# Editing a minibinder against a PIN domain-containing protein

The binder covers a largely helical surface of its target, a PIN domain-containing protein. Aromatic and aliphatic side chains form a hydrophobic patch there, with acidic residues on either side. The binder, an 83-residue miniprotein, lays two helices across it.

Target sequence: MVLVDSSVWIEYFKGNEKAKILETLIDLNAVYINDLILAELIPSIRHKKEKELDELISSISRAPMGVNWQSIINMQTLNLKNGINKVGIVDLIIIQNAIDNDLELFSLDKHFELMSGLHKVKLFRTK

Starting binder sequence: MSAHERYAVELVDLTRRSIRRIPRVIDELEDAISNGSSIDEVEEAFDQLLMELRVLSLFVTFLQAIIRQIRAERARRGGGGPQ

The predicted pose of the binder on its target:
Amino acid sequence: MVLVDSSVWIEYFKGNEKAKILETLIDLNAVYINDLILAELIPSIRHKKEKELDELISSISRAPMGVNWQSIINMQTLNLKNGINKVGIVDLIIIQNAIDNDLELFSLDKHFELMSGLHKVKLFRTK
Amino acid sequence: MSAHERYAVELVDLTRRSIRRIPRVIDELEDAISNGSSIDEVEEAFDQLLMELRVLSLFVTFLQAIIRQIRAERARRGGGGPQ
């Protein structure tokens, strides 16, 4: 089961081949989204008047979200100690959500690759 | 109808509505080319067409997945009925 972040959805709609594996995950019924990822995607979808995409994205299986703020603080503190800078709090919340729901994280954002060895997040990898 | 079948009908409707958007997007690309718009504007119109095709592919992919679930559901009921 895979949490698919905004970067994958955006690049899929742009035609990027790195995101095409999303179709395989859908076929396996393995795709999850969360409310934060939805909040990142829906404004642009509505601005472009993509009502049908809005309906579809809103219907995808949702990983329940909670935020343990002390854990977020600890993750960012550890990032800085290891030279990982400029990571947004949103990315840390996404990592926490994936861990809490026992999901692999699929993202095209390089920050998650840097953090995968440091934090207990499983990354979905095509290879 | 089962829950899977109801969702499949919704996906069919979304697919149909997505297809209906494509002619307008093609017209917009043709207009950009024909009216001598900047190359950036032409590329943006093409990117919109590519997006609509990817959106359609997404709907068809979800529809394929749900149809596979309906097949499995019906096989359990039909093939396993006396069992």

At the start, the binder's first helix runs along target E50, E52, E55, L56 and S59. Its second crosses target Y12, F13 and I26 and reaches E23 and D27. Every complex here is a computed model, so every outcome is predicted rather than measured.

Each mutant is made from, and compared with, the working design, meaning the best one so far. Edits always refer to binder residues.

## T61R

What happens when arginine replaces threonine in the second helix?

Prediction: T61R ranks better than the start and becomes the working design. Arginine keeps threonine's contacts with target E23 and I26 and adds salt bridges to E23 and D27. Its reach or charge may suit this acidic edge, even though binder S57 and L58 lose some contacts.

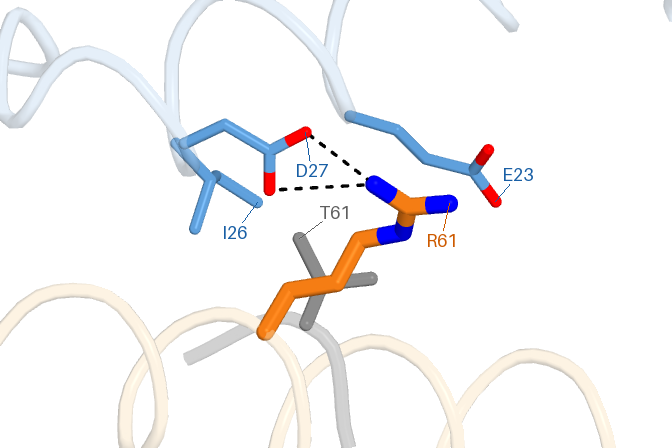
T61R, with the old side chain in gray, the new one in orange, and target E23, I26 and D27 in blue. Each close-up shows one of several predicted models, with close polar atoms joined by dashes; the text counts only contacts that most of the models share.

## E10Q

Does removing a negative charge from the first helix matter?

Prediction: E10Q scores about level with the working design and is not kept. Glutamate has no steady contact with the target, and glutamine only grazes target E55 and S59.

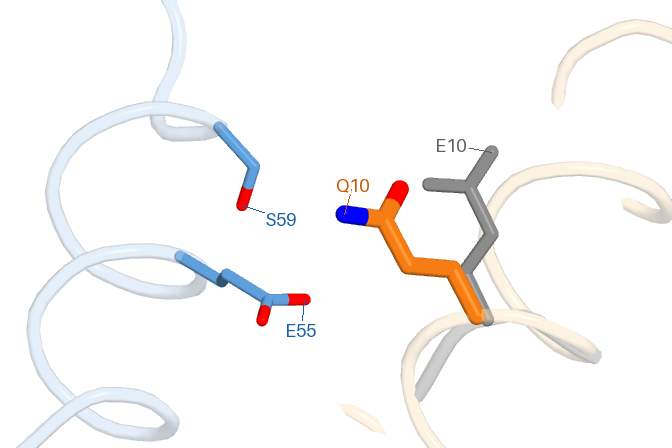
E10Q beside target E55 and S59.

## R54Q

How does glutamine compare with arginine midway along the second helix?

Prediction: R54Q ranks about the same, so arginine stays. Both side chains lie against target Y12, F13 and G15, while hydrogen bonding shifts from the backbone of F13 to Y12. A positive charge appears dispensable here.

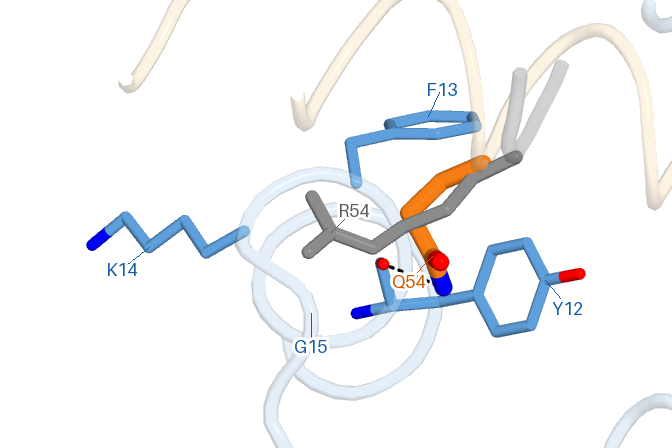
R54Q with target Y12, F13, K14 and G15.

## L11R/R17N

What follows when the first helix gains one arginine and loses another?

Prediction: L11R/R17N is predicted to bind worse and is dropped. Binder N17 still touches target E52 but lacks arginine's salt bridges to E52 and E55. Where leucine brushed target L56, binder R11 hydrogen-bonds to target S59, and the bond from binder Y7 shifts to that serine's backbone. Either edit could be responsible.

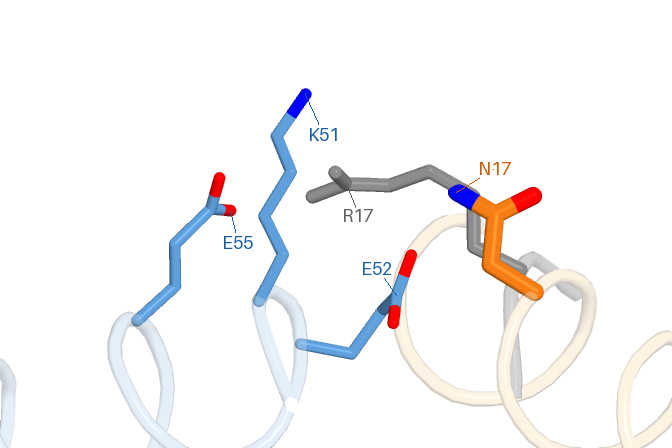
R17N with target K51, E52 and E55.

## L11W/R54H

How does the design fare with a new aromatic ring on each helix?

Prediction: L11W/R54H scores below the working design and is set aside. Tryptophan rests against target L56 and S59, but binder Y7 loses its hold on that serine and binder L14 leaves target E52. Histidine keeps arginine's contacts with target Y12 and F13, without the G15 contact or the bond to the F13 backbone. The two effects cannot be separated.

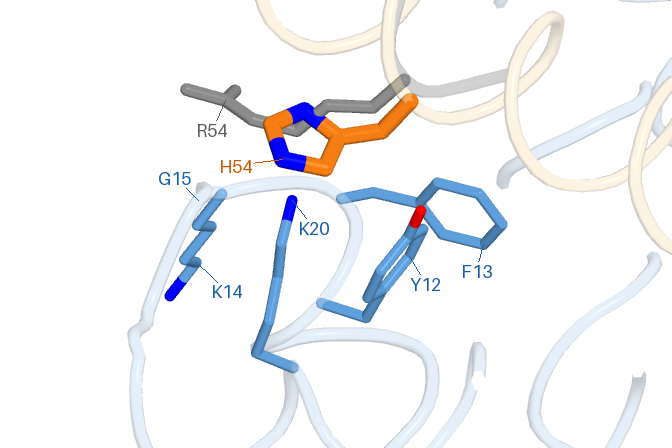
R54H among target Y12, F13, K14, G15 and K20.

## I66A/I70V

What comes of trimming two isoleucines late in the second helix?

Prediction: I66A/I70V leaves the ranking essentially unchanged and is not carried forward. Neither position makes steady contact with the target, before or after.

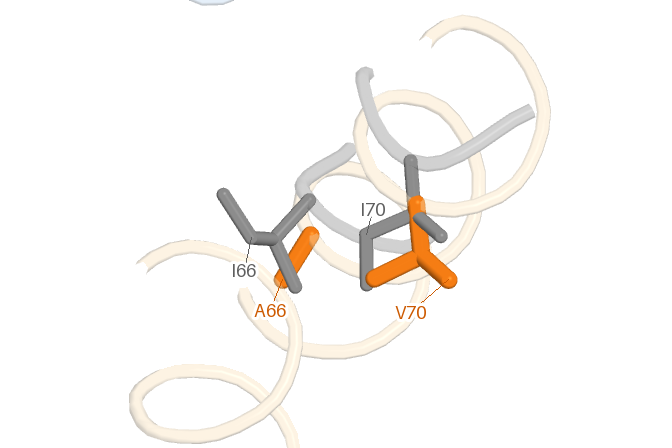
I66A/I70V, with no target residue near enough to draw.

## M51F/S57N

What do a phenylalanine and an asparagine do in the second helix?

Prediction: M51F/S57N is predicted to bind better, and both edits join T61R in the working design. Methionine lay against target E50, whereas phenylalanine also meets the ring of target F13. Serine only skimmed target Y12 and E23, whereas the longer asparagine hydrogen-bonds to both. Aromatic packing, polar bonding or both could account for the gain.

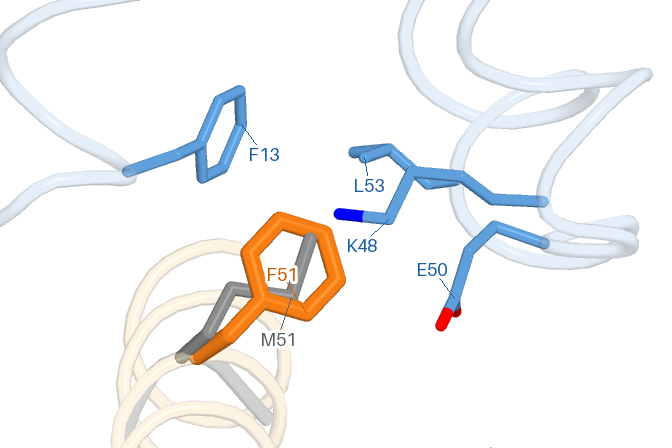
M51F with target F13, K48, E50 and L53.

## R61I

How does a branched hydrocarbon compare with arginine at the acidic edge?

Prediction: R61I scores on a par with the working design, which keeps arginine. Isoleucine gives up the salt bridges but still contacts target E23, I26 and D27, and binder Q64 gains a hydrogen bond to that aspartate. In this background, packing and neighboring contacts seem able to stand in for charge.

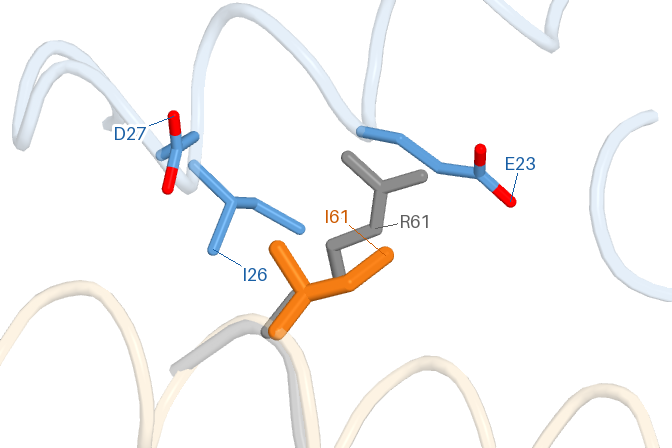
R61I beside target E23, I26 and D27.

## Y7R

What if arginine replaces the tyrosine early in the first helix?

Prediction: Y7R ranks no better or worse and is not adopted. The ring's packing against target S59 disappears, but arginine still hydrogen-bonds to that serine, which may be enough.

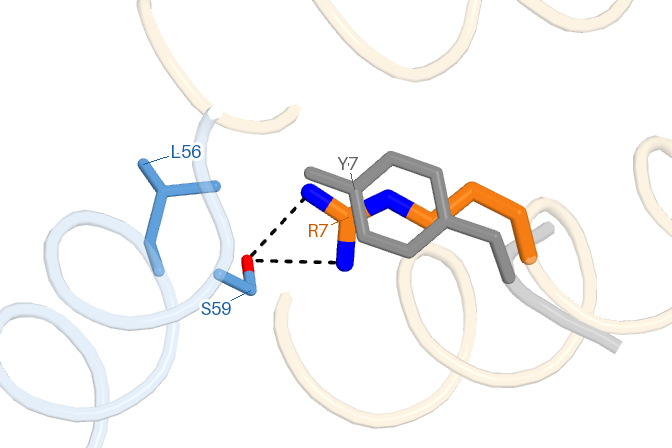
Y7R with target L56 and S59.

## Q48W

How does a bulky ring fare opposite target E50?

Prediction: With Q48W the design scores much as before, and glutamine stays. Its hydrogen bond to target E50 gives way to a glancing contact from tryptophan, suggesting that the bond contributes little.

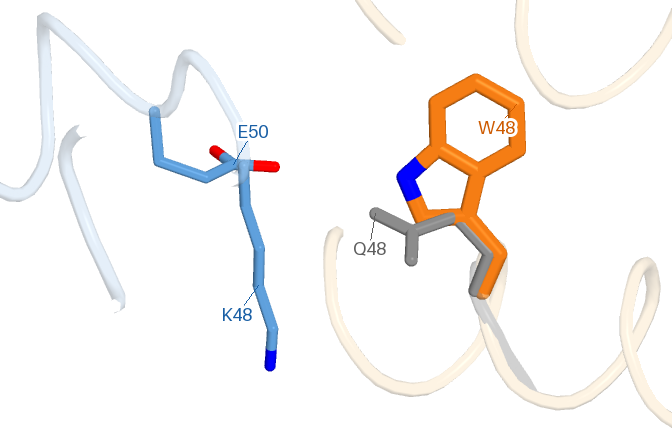
Q48W near target K48 and E50.

## Q48N/Q69A

What is the effect of shortening two glutamines in the second helix?

Prediction: Q48N/Q69A ranks alongside the working design and is not kept. Asparagine loses the hydrogen bond to target E50, and alanine loses a faint contact with target N29. Both interactions look peripheral.

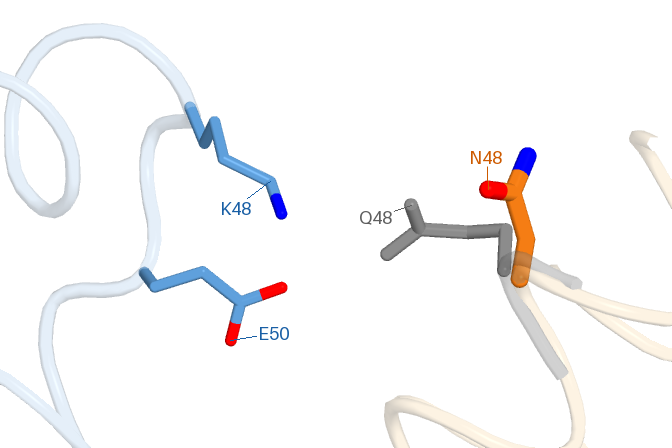
Q48N near target K48 and E50.

## A65T

Does adding a hydroxyl group at binder position 65 change the ranking?

Prediction: A65T scores about the same, so alanine remains. Alanine only brushes target I26 and D27, while threonine hydrogen-bonds to the I26 backbone and leans on target N29. These new contacts bring no evident advantage.

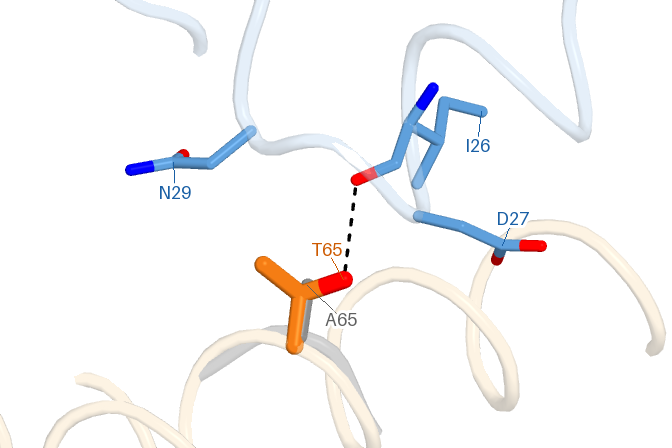
A65T with target I26, D27 and N29.

## A65L

What about a larger, nonpolar side chain at the same position?

Prediction: A65L is predicted to bind about as well as the working design and is left out. Leucine trades alanine's faint contacts for packing against target N29. As with threonine, reaching this loop residue seems to matter little.

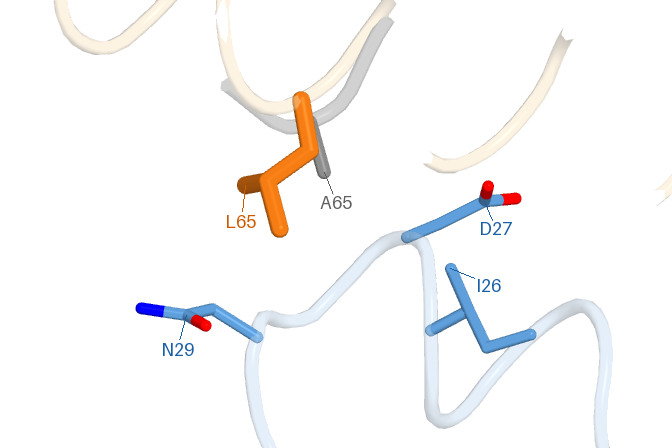
A65L with target I26, D27 and N29.

## Q69M

How does methionine compare with glutamine one helical turn further along?

Prediction: Q69M makes no clear difference to the ranking and is not retained. A marginal contact with target N29 becomes a fuller one, again without apparent benefit.

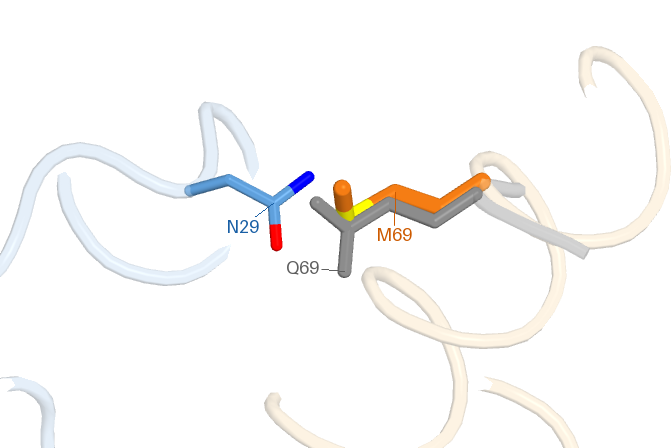
Q69M beside target N29.

## L11A

What happens when this first-helix leucine alone is changed to alanine?

Prediction: L11A ranks worse, so leucine stays. Leucine makes only light contact with target L56 and alanine has no steady contact, but binder Y7 also loses its hydrogen bond and packing with target S59. Leucine may therefore act indirectly, holding its neighbor or the helix in place.

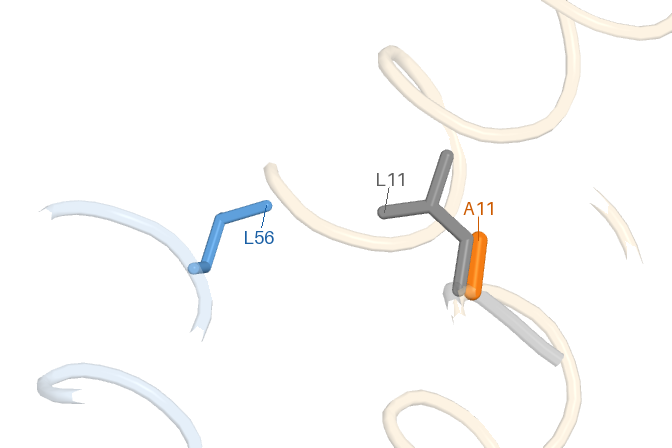
L11A near target L56.

## F59I

What does exchanging a ring for a smaller, branched side chain do over the hydrophobic patch?

Prediction: F59I scores above the working design and is carried forward. Phenylalanine touched target E52, L53 and L56, while isoleucine touches only L56. However, binder F51 now reaches target L53, and binder L58 reaches target I26. The smaller residue plausibly lets its neighbors settle against the patch.

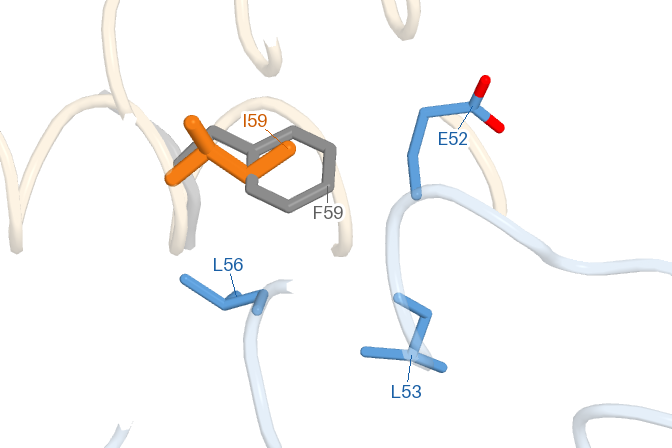
F59I with target E52, L53 and L56.

## E28D

Does the length of this acidic side chain in the first helix matter?

Prediction: E28D ranks about level, and the working design stands. Neither glutamate nor aspartate engages the target steadily, and the charge is conserved.

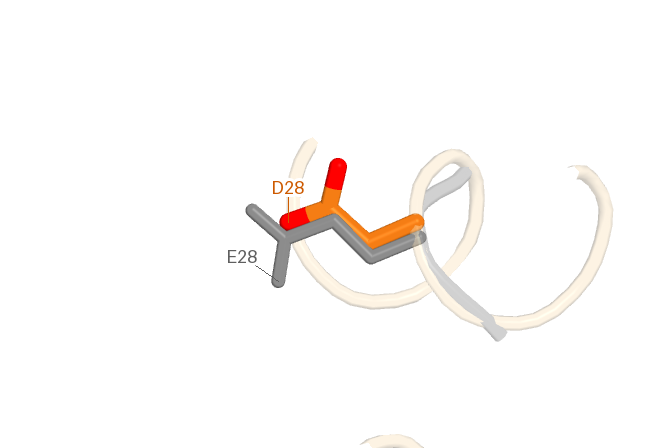
E28D, with no target residue close enough to show.

## E52K

What follows from reversing a binder charge next to target E50?

Prediction: E52K is expected to bind about equally well and is not taken up. Lysine turns a like-charge pairing with target E50 into a salt bridge. Meanwhile, binder R21 loses its own bridge to that glutamate and its hydrogen bond to the backbone of target K49, so gain and loss may cancel.

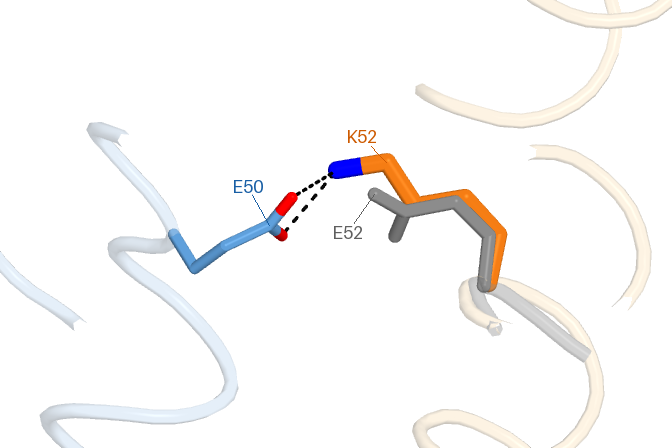
Binder edit E52K beside target E50.

## F51G

How does the design respond to glycine at binder position 51?

Prediction: F51G scores below the working design and is discarded. The ring's contacts with target F13, E50 and L53 vanish, and binder R21 and Q48 lose their polar links to target E50. Lost packing is a likely cause, and glycine may also loosen the helix.

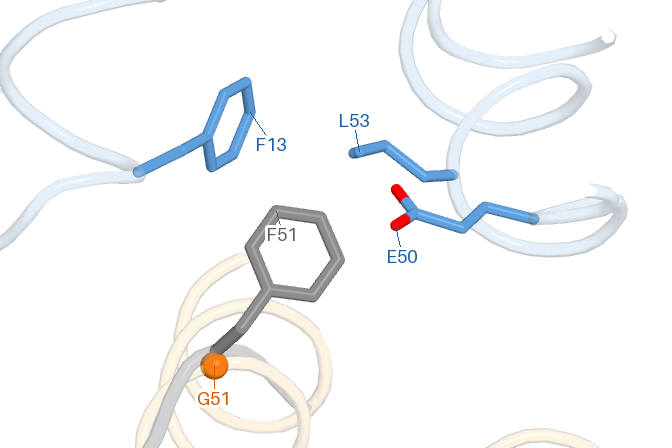
F51G with target F13, E50 and L53.

## The resulting design

The best design overall carries M51F/S57N/F59I/T61R. It ranks far better than the start, and its interface is predicted with confidence.

Final binder sequence: MSAHERYAVELVDLTRRSIRRIPRVIDELEDAISNGSSIDEVEEAFDQLLFELRVLNLIVRFLQAIIRQIRAERARRGGGGPQ

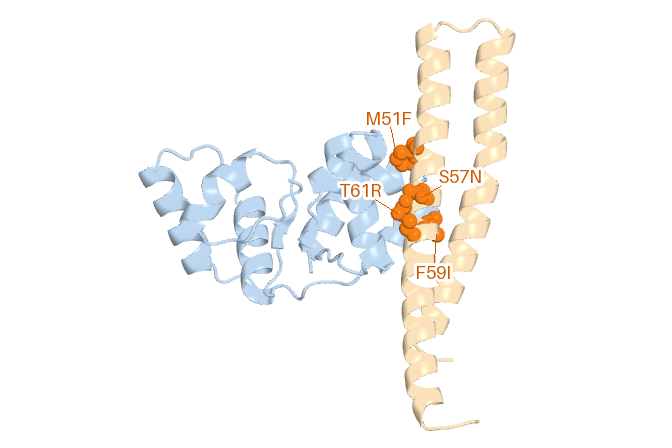
The whole final complex, with the target in pale blue, the binder in pale orange and the side chains that differ from the start as orange spheres.

## What this target wants from a binder

The predictions favor a well-fitted hydrophobic center, with binder F51, V55, L58, I59 and F62 covering target W9, Y12, F13, I26, L53, L56 and I60. Size needs depend on the position: phenylalanine ranks above glycine at 51, but below isoleucine at 59.

Around that center, the favored design supplies polar partners. Binder N57 hydrogen-bonds to target Y12 and E23, though it is introduced only together with F51. Binder R17 and R21 pair with the target's acidic E50, E52 and E55, with binder L14 packed alongside. At binder position 61, arginine ranks above threonine, and isoleucine matches arginine in a later background. Position 54 accepts arginine or glutamine, both bonding to the target backbone. Position 7 accepts tyrosine or arginine, both bonding to target S59.

The models argue against stripping away binder F51 or replacing binder L11. Every mutant that changes this leucine ranks worse, although only L11A isolates the effect. Extra contact with target N29 brings no predicted gain, and neither does a new salt bridge to target E50 that comes at the expense of an existing one.